The binder covers the face of a β-sheet on a polyisoprenoid-binding protein from Streptomyces, along with neighboring loops. Valine, leucine and tyrosine side chains form a hydrophobic patch on this surface, bordered by charged and polar residues. The binder is a 90-residue minibinder that meets the patch with strands of its own. All structures and binding outcomes described here are computed, and none has been measured.

Target sequence: MSISNDSTRVPPLAGLTGVYVIDPVHSTIGFSVRHAMITNVRGRFTAFEGLLKLDGSRPSRSEAYLSVQTGSLETGNGERDAHLTGPDFLDSSTFPLMSFRSTGCLDAGGGRFRVSGYLRIKDIELPIRLDLELGGASRDAAGNHRVGFEGSAVLRRADWGLDRNAGPAAGGALIDDKVKLILDVSAVRLNQALAA

Starting binder sequence: MSRSDYLHGKMRARLRSGRVITADYVLFVDRVTRRGHLFIMTDDPDKDQLVLKDADGEELPLHRSPTGANADLNADDLEQQIAILERQNR

Predicted structure:
Amino acid sequence: MSISNDSTRVPPLAGLTGVYVIDPVHSTIGFSVRHAMITNVRGRFTAFEGLLKLDGSRPSRSEAYLSVQTGSLETGNGERDAHLTGPDFLDSSTFPLMSFRSTGCLDAGGGRFRVSGYLRIKDIELPIRLDLELGGASRDAAGNHRVGFEGSAVLRRADWGLDRNAGPAAGGALIDDKVKLILDVSAVRLNQALAA
Amino acid sequence: MSRSDYLHGKMRARLRSGRVITADYVLFVDRVTRRGHLFIMTDDPDKDQLVLKDADGEELPLHRSPTGANADLNADDLEQQIAILERQNR
């Protein structure tokens, strides 16, 4: 029997089955928030770890995990970074990690995926959805299989109680409740010794 | 390159029934905080029954997933798991 409209003819993850460790040297875990309706304030976290399990035969069974050191936040302004990691915002001394754990993966076609899961920031864990796109796959100079994904999500800071930064210390400017997550992930497949 | 920031391989993992399985693992290690995060991955149909003990011999809290389980490890738990994994790979 022929199923003419399935993705199995050119599956987006064909040949990519495996467990991949996110390479923090070649990945960016970033965010953007609108400032005063005019410009975006951009930031990133520089210390993180993550794991992808890709299922080439059933892409929807793929999984993702990401853990981020909240104290590694950088926005290009040291005073702002200290505030954002301080007790009125991320409180990174009390909550050193934020994390995402996937619960589902929808193959949206064309190398695009919608990954459902839970995001924990501080003591609040809520469902979110990441939009990912496979950027490609290659072998690196050491011969390891590597995959790349670009990803995004939109969050509301207030849902995690991160809405107290609008006071006079922020210069009186309005900071949008919406935060865009911007992910650029490179990950390396663990070798056959693990898969044996 | 962050290769020194994690270990991986095969491990023997215990189910609540007492049965032992072979699973894949990845263990992330933070050298500054001395904390870790361990992933256990398996196709075993009883993976919901995976059990780990902390350094005090109590059940370590596990986050369950479709492919297995994962856990945060404090410094003592991390040292214990590393020692166990090293013995299993001899």

Each candidate is made from the running best, initially the starting design, and its changes are carried forward only if it replaces that design.

## Candidate 1: F39M

The binder bearing F39M is predicted to engage the target far less tightly than the running best does. Binder Phe39, in the third strand, rests against target Leu51 and Tyr65, whereas the methionine variant has no reliable bound pose. A flexible chain is probably a poor substitute for the rigid ring here.

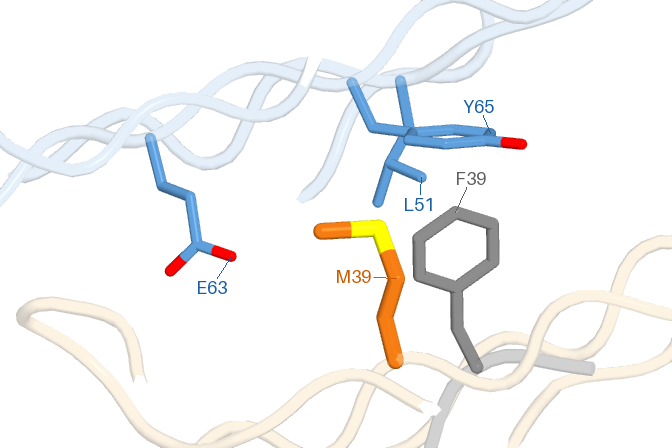
F39M beside target Leu51, Glu63 and Tyr65, with the old side chain gray, the new one orange and target residues blue. Here and below, any dashes link polar atoms that lie close in one sampled model; the text goes by what most predictions agree on, which may be fewer bonds.

## Candidate 2: H37F

With H37F in the binder, predicted affinity falls. Binder His37, also in the third strand, lies against target Tyr65. Phenylalanine meets target Ser67 instead, and binder Met1 picks up target Val25. Losing the tyrosine contact may explain the decline.

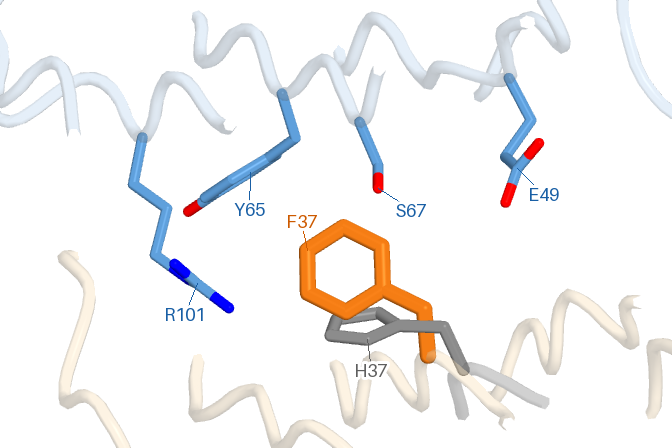
H37F with target Glu49, Tyr65, Ser67 and Arg101.

## Candidate 3: F28L/H37R

For the F28L/H37R variant, modelled binding is far worse. Binder Phe28, in the second strand, originally spans target Val21, Glu49, Gly50 and Leu51, while binder His37 touches target Tyr65. The variant cannot be placed with confidence, and this candidate alone cannot separate the effect of the smaller leucine from that of the long, charged arginine.

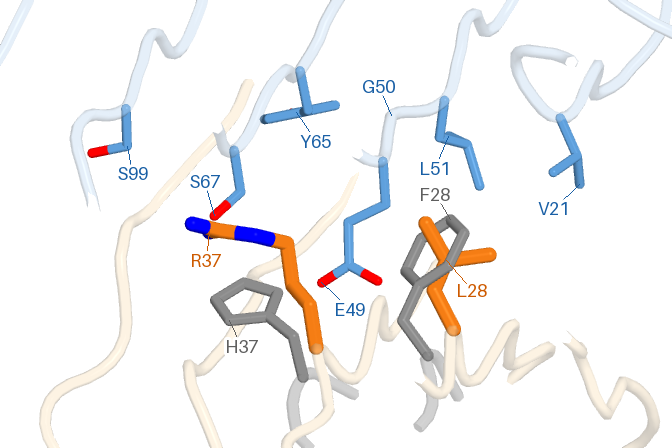
F28L/H37R with target Val21, Glu49, Gly50, Leu51, Tyr65, Ser67 and Ser99.

## Candidate 4: G9W/K10I

The computed result for G9W/K10I is much weaker binding. Neither Gly9 nor Lys10, in the binder's first strand, touches the target consistently, yet the variant lacks a dependable pose. Lost contacts do not explain this, although the added bulk might disturb the strand.

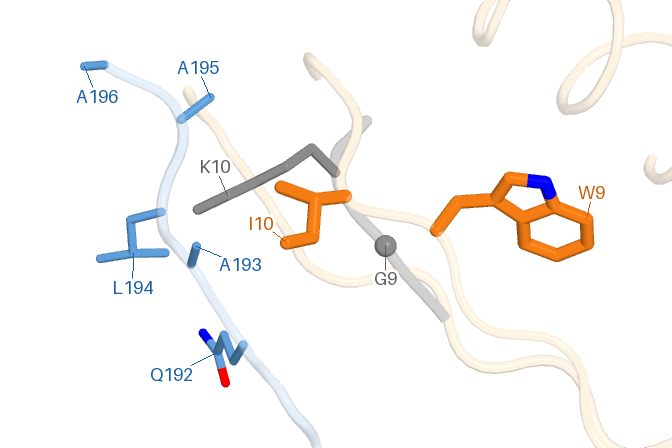
G9W/K10I with target Gln192, Ala193, Leu194, Ala195 and Ala196.

## Candidate 5: F28A/T67S

Following F28A/T67S, the binder is expected to bind less tightly. Alanine gives up the broad packing of binder Phe28 and only grazes target Glu49. In a binder loop, Ser67 keeps the threonine's hydrogen bonds to target Glu63 and its contact with Lys53, but no longer packs against Glu63. Target Leu190 trades binder Tyr6 for Val26, and binder Asn70 reaches target Tyr65. Reduced packing is a plausible cause, though neither change is isolated.

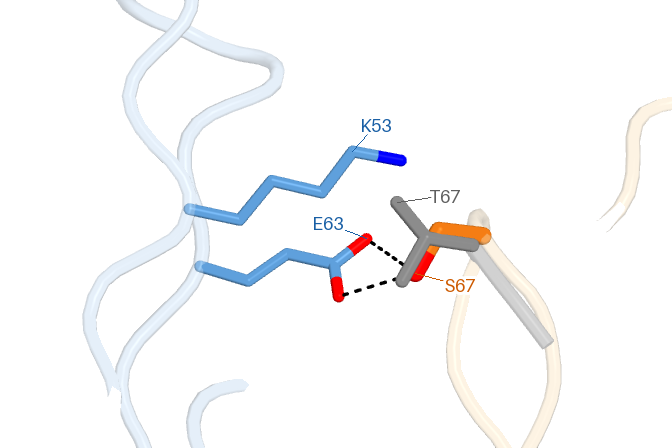
T67S with target Lys53 and Glu63.

## Candidate 6: V26A/H63M

Predicted engagement of the target by the V26A/H63M variant wanes sharply. In the running best, binder Val26 in the second strand touches target Leu51, and binder His63, in a loop, lies against target Arg101 and hydrogen-bonds to it. No convincing complex emerges for the variant. Alanine has less reach and methionine is a poor hydrogen-bond partner, so either could be responsible.

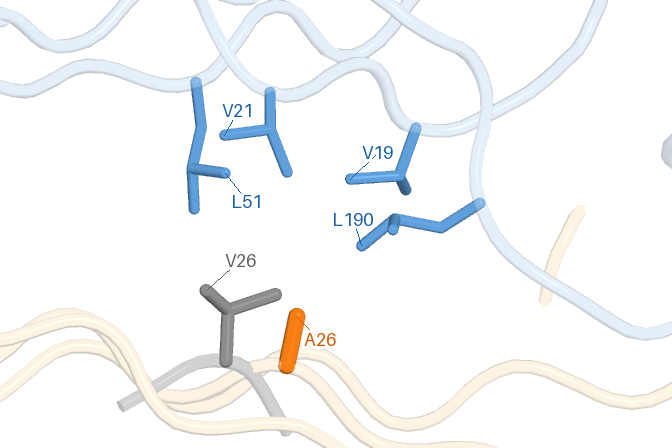
V26A with target Val19, Val21, Leu51 and Leu190.

## Candidate 7: Y6R/D43H

The binder bearing Y6R/D43H is predicted to hold the target much less tightly than the running best does. Binder Tyr6, in the first strand, covers target Val21 and Leu190, while the binder's loop residue Asp43 only brushes target Lys53. The variant's placement is uncertain. Arginine would bring charge to a hydrophobic spot, although the histidine may also contribute.

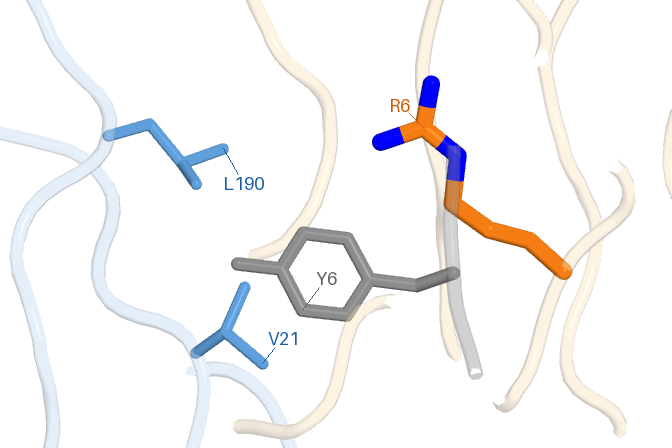
Y6R with target Val21 and Leu190, the variant superimposed on the earlier design's pose.

## Candidate 8: Y6L

When Y6L enters the binder, computed affinity falls steeply. The ring covering target Val21 and Leu190 is gone, and no well-defined pose remains. Since leucine is nonpolar, hydrophobicity alone appears insufficient at this position.

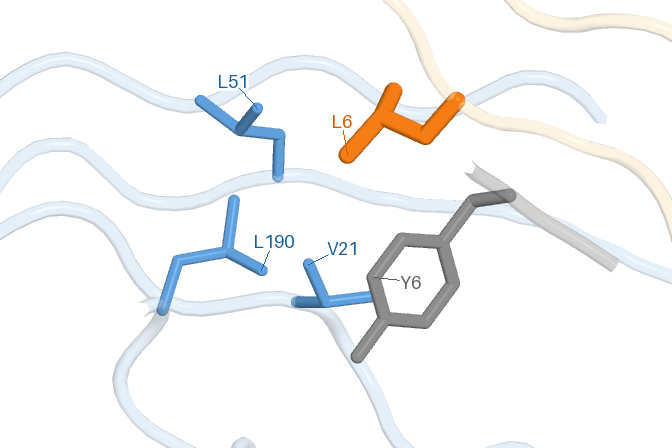
Y6L with target Val21, Leu51 and Leu190.

## Candidate 9: Y6D

For the Y6D variant, the interface is predicted to bind far worse. Short, charged aspartate is poorly suited to target Val21 and Leu190, and the pose is again unreliable. Together, the substitutions of binder Tyr6 suggest that this spot needs the reach and flat face of its ring.

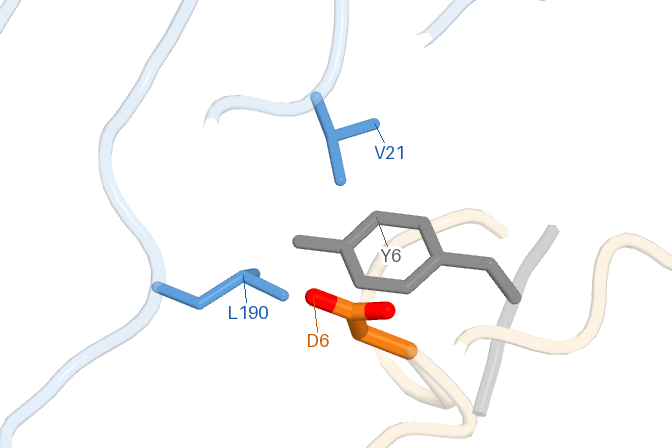
Y6D with target Val21 and Leu190, the variant superimposed on the earlier design's pose.

## Candidate 10: T33V

Computation for T33V gives tighter binding. Binder Thr33, in the loop between the second and third strands, has no consistent partner, but valine nestles against target Gln69, Pro96 and Leu97. Exchanging a hydroxyl for a methyl probably suits this largely nonpolar corner, even though binder Asp30 now sits near the like charge of target Glu49. This candidate becomes the running best.

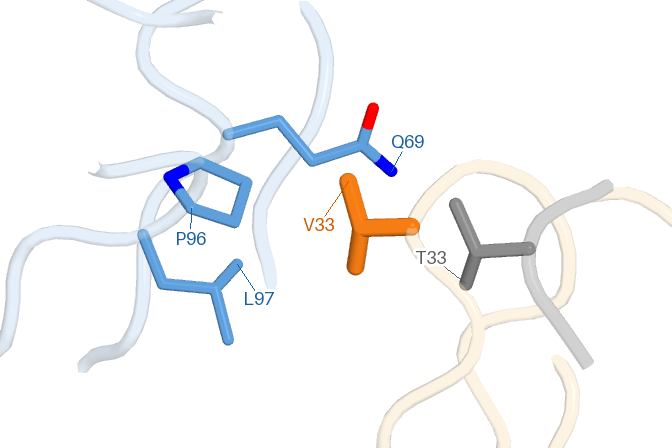
T33V with target Gln69, Pro96 and Leu97.

## Candidate 11: V33Q/R35I

After V33Q/R35I, the binder is expected to bind less tightly. Glutamine loses the packing of binder Val33 and scarcely reaches target Pro96. In the binder's third strand, Ile35 touches target Leu97 as Arg35 does. The contacts point toward the polar glutamine, although the changes are not tested separately.

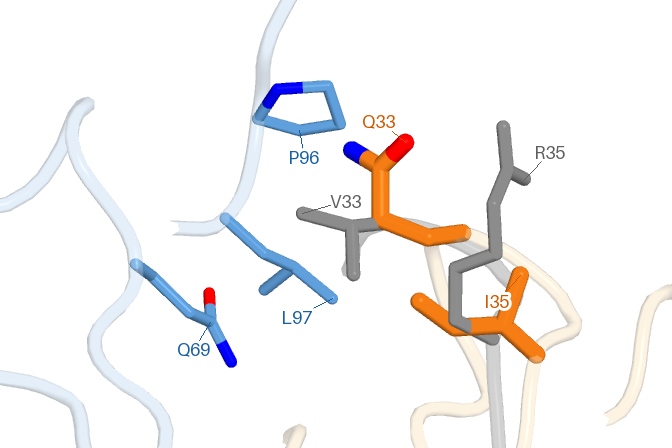
V33Q/R35I with target Gln69, Pro96 and Leu97.

## Candidate 12: V29I/M41F

Modelled engagement by the V29I/M41F variant intensifies. Binder Met41, in the third strand, touches only target Val19, whereas phenylalanine also reaches Leu51 and Lys53. In the second strand, binder Ile29 grazes target Glu49, where Val29 has no lasting contact. Wider coverage by the ring is a plausible explanation, but the gain belongs to the pair, and both join T33V in the running best.

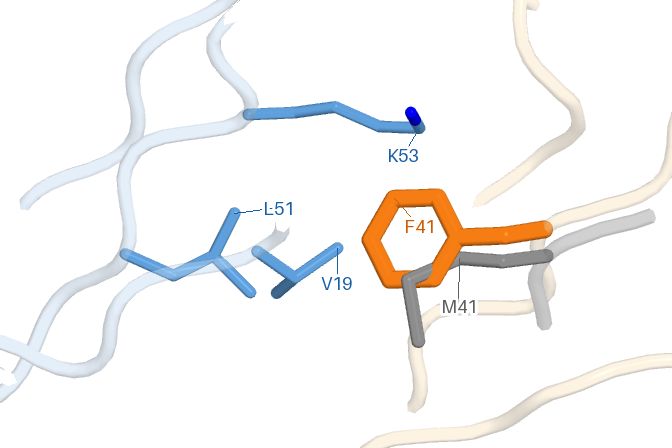
M41F with target Val19, Leu51 and Lys53.

## Candidate 13: D72I

The binder bearing D72I is predicted to engage the target far less tightly than the running best. Binder Asp72, in the fourth strand, forms a salt bridge with target Arg101, while isoleucine leans on target Tyr65. Other contacts shift too: binder Phe28 leaves target Tyr65, binder Asp30 stops packing against target Gln69, and binder Asp43 pairs with target Lys53. This wider rearrangement may matter more than the lost salt bridge.

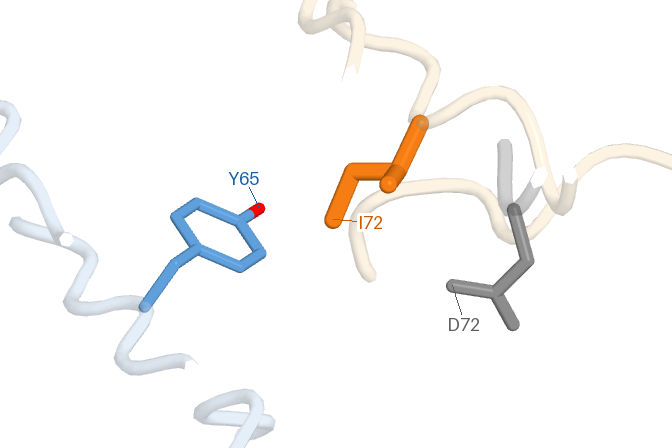
D72I with target Tyr65, the old binder superimposed on the new pose.

## Candidate 14: F28L

With F28L in the binder, predicted affinity rises. Leucine keeps the ring's contacts with target Gly50 and Tyr65 but gives up Val21, Glu49 and Leu51. Binder Ile29 gains a backbone hydrogen bond to target Glu49, and binder His63 bonds to target Arg101 in place of binder Asn70 and Asp72. The smaller side chain may let the strands settle together, and the Asp72 salt bridge appears dispensable.

F28L is carried into the running best. The result casts suspicion on H37R in candidate 3, although the surrounding sequence has since changed.

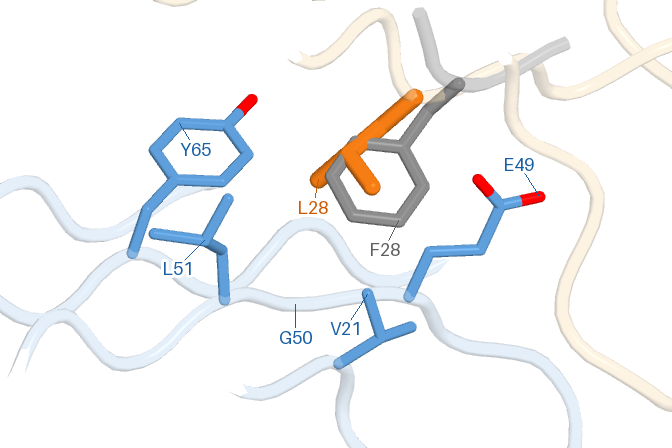
F28L with target Val21, Glu49, Gly50, Leu51 and Tyr65.

## Candidate 15: F39V

For the F39V variant, modelled binding is worse. Valine still touches target Leu51 and Tyr65, but binder Leu28 shifts from target Tyr65 to Glu49 and Leu51. Hydrogen bonds from binder Ile29 to target Glu49 and from binder His37 to target Tyr65 disappear. The Phe39 ring may therefore help hold its neighbors in position.

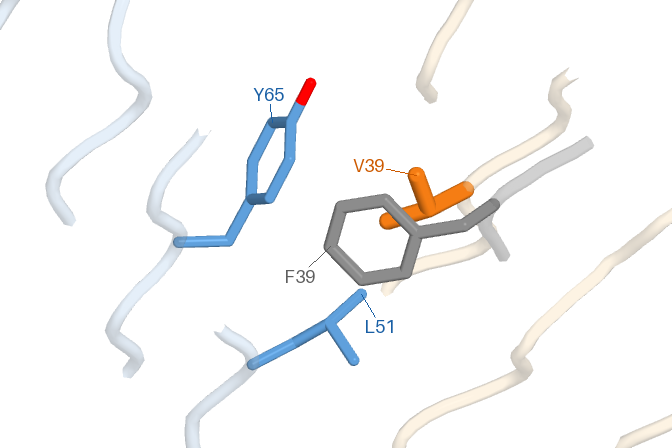
F39V with target Leu51 and Tyr65.

## Candidate 16: S2V

The computed result for S2V is essentially unaltered binding. Near the binder's amino terminus, serine and valine alike only skim target Pro24 and Val25, which probably leaves little to gain or lose. The running best stands.

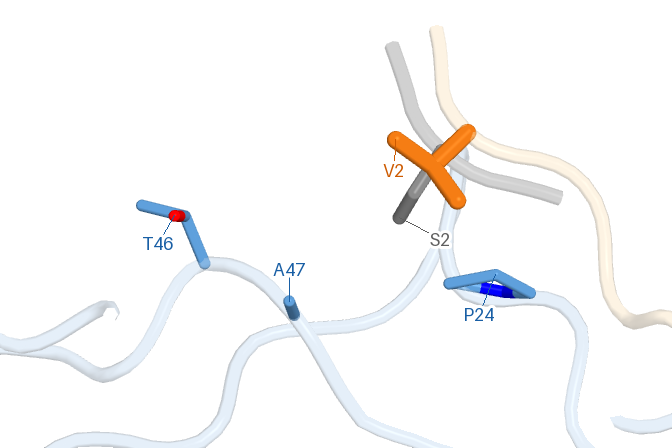
S2V with target Pro24, Thr46 and Ala47.

## The resulting design

The overall best is candidate 14, which carries F28L/V29I/T33V/M41F. It is predicted to bind far better than the starting design, with a confidently modelled interface.

Final binder sequence: MSRSDYLHGKMRARLRSGRVITADYVLLIDRVVRRGHLFIFTDDPDKDQLVLKDADGEELPLHRSPTGANADLNADDLEQQIAILERQNR

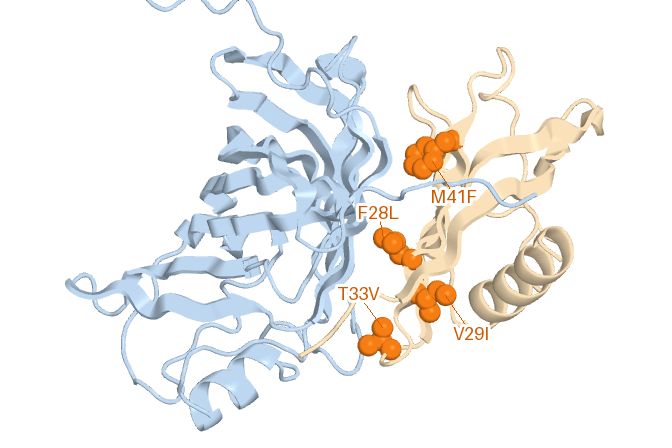
The whole final complex, with the target pale blue, the binder pale orange and side chains that differ from the start as orange spheres.

## What the target wants from a binder

The predictions favor aromatic rings over the hydrophobic patch: binder Tyr6 on target Val21 and Leu190, binder Phe39 on target Leu51 and Tyr65, and binder Phe41, tested only alongside Ile29, on target Val19, Leu51 and Lys53. In this setting they prefer a medium-sized leucine at binder position 28, and a compact, nonpolar valine at position 33 against target Gln69, Pro96 and Leu97.

Around that core, the favored design has hydrogen bonds from binder His37 to target Tyr65, binder His63 to target Arg101, and binder Ser65 and Thr67 to target Glu63, plus a backbone bond between binder Ile29 and target Glu49.

The predictions argue against replacing the binder's rings at positions 6 and 39 with nonaromatic side chains, and against phenylalanine at 37, isoleucine at 72, polar residues at 33, or bulky hydrophobic residues at 9 and 10 together. Alanine at 26 or 28 also looks unfavorable, though each is tested only with a second change.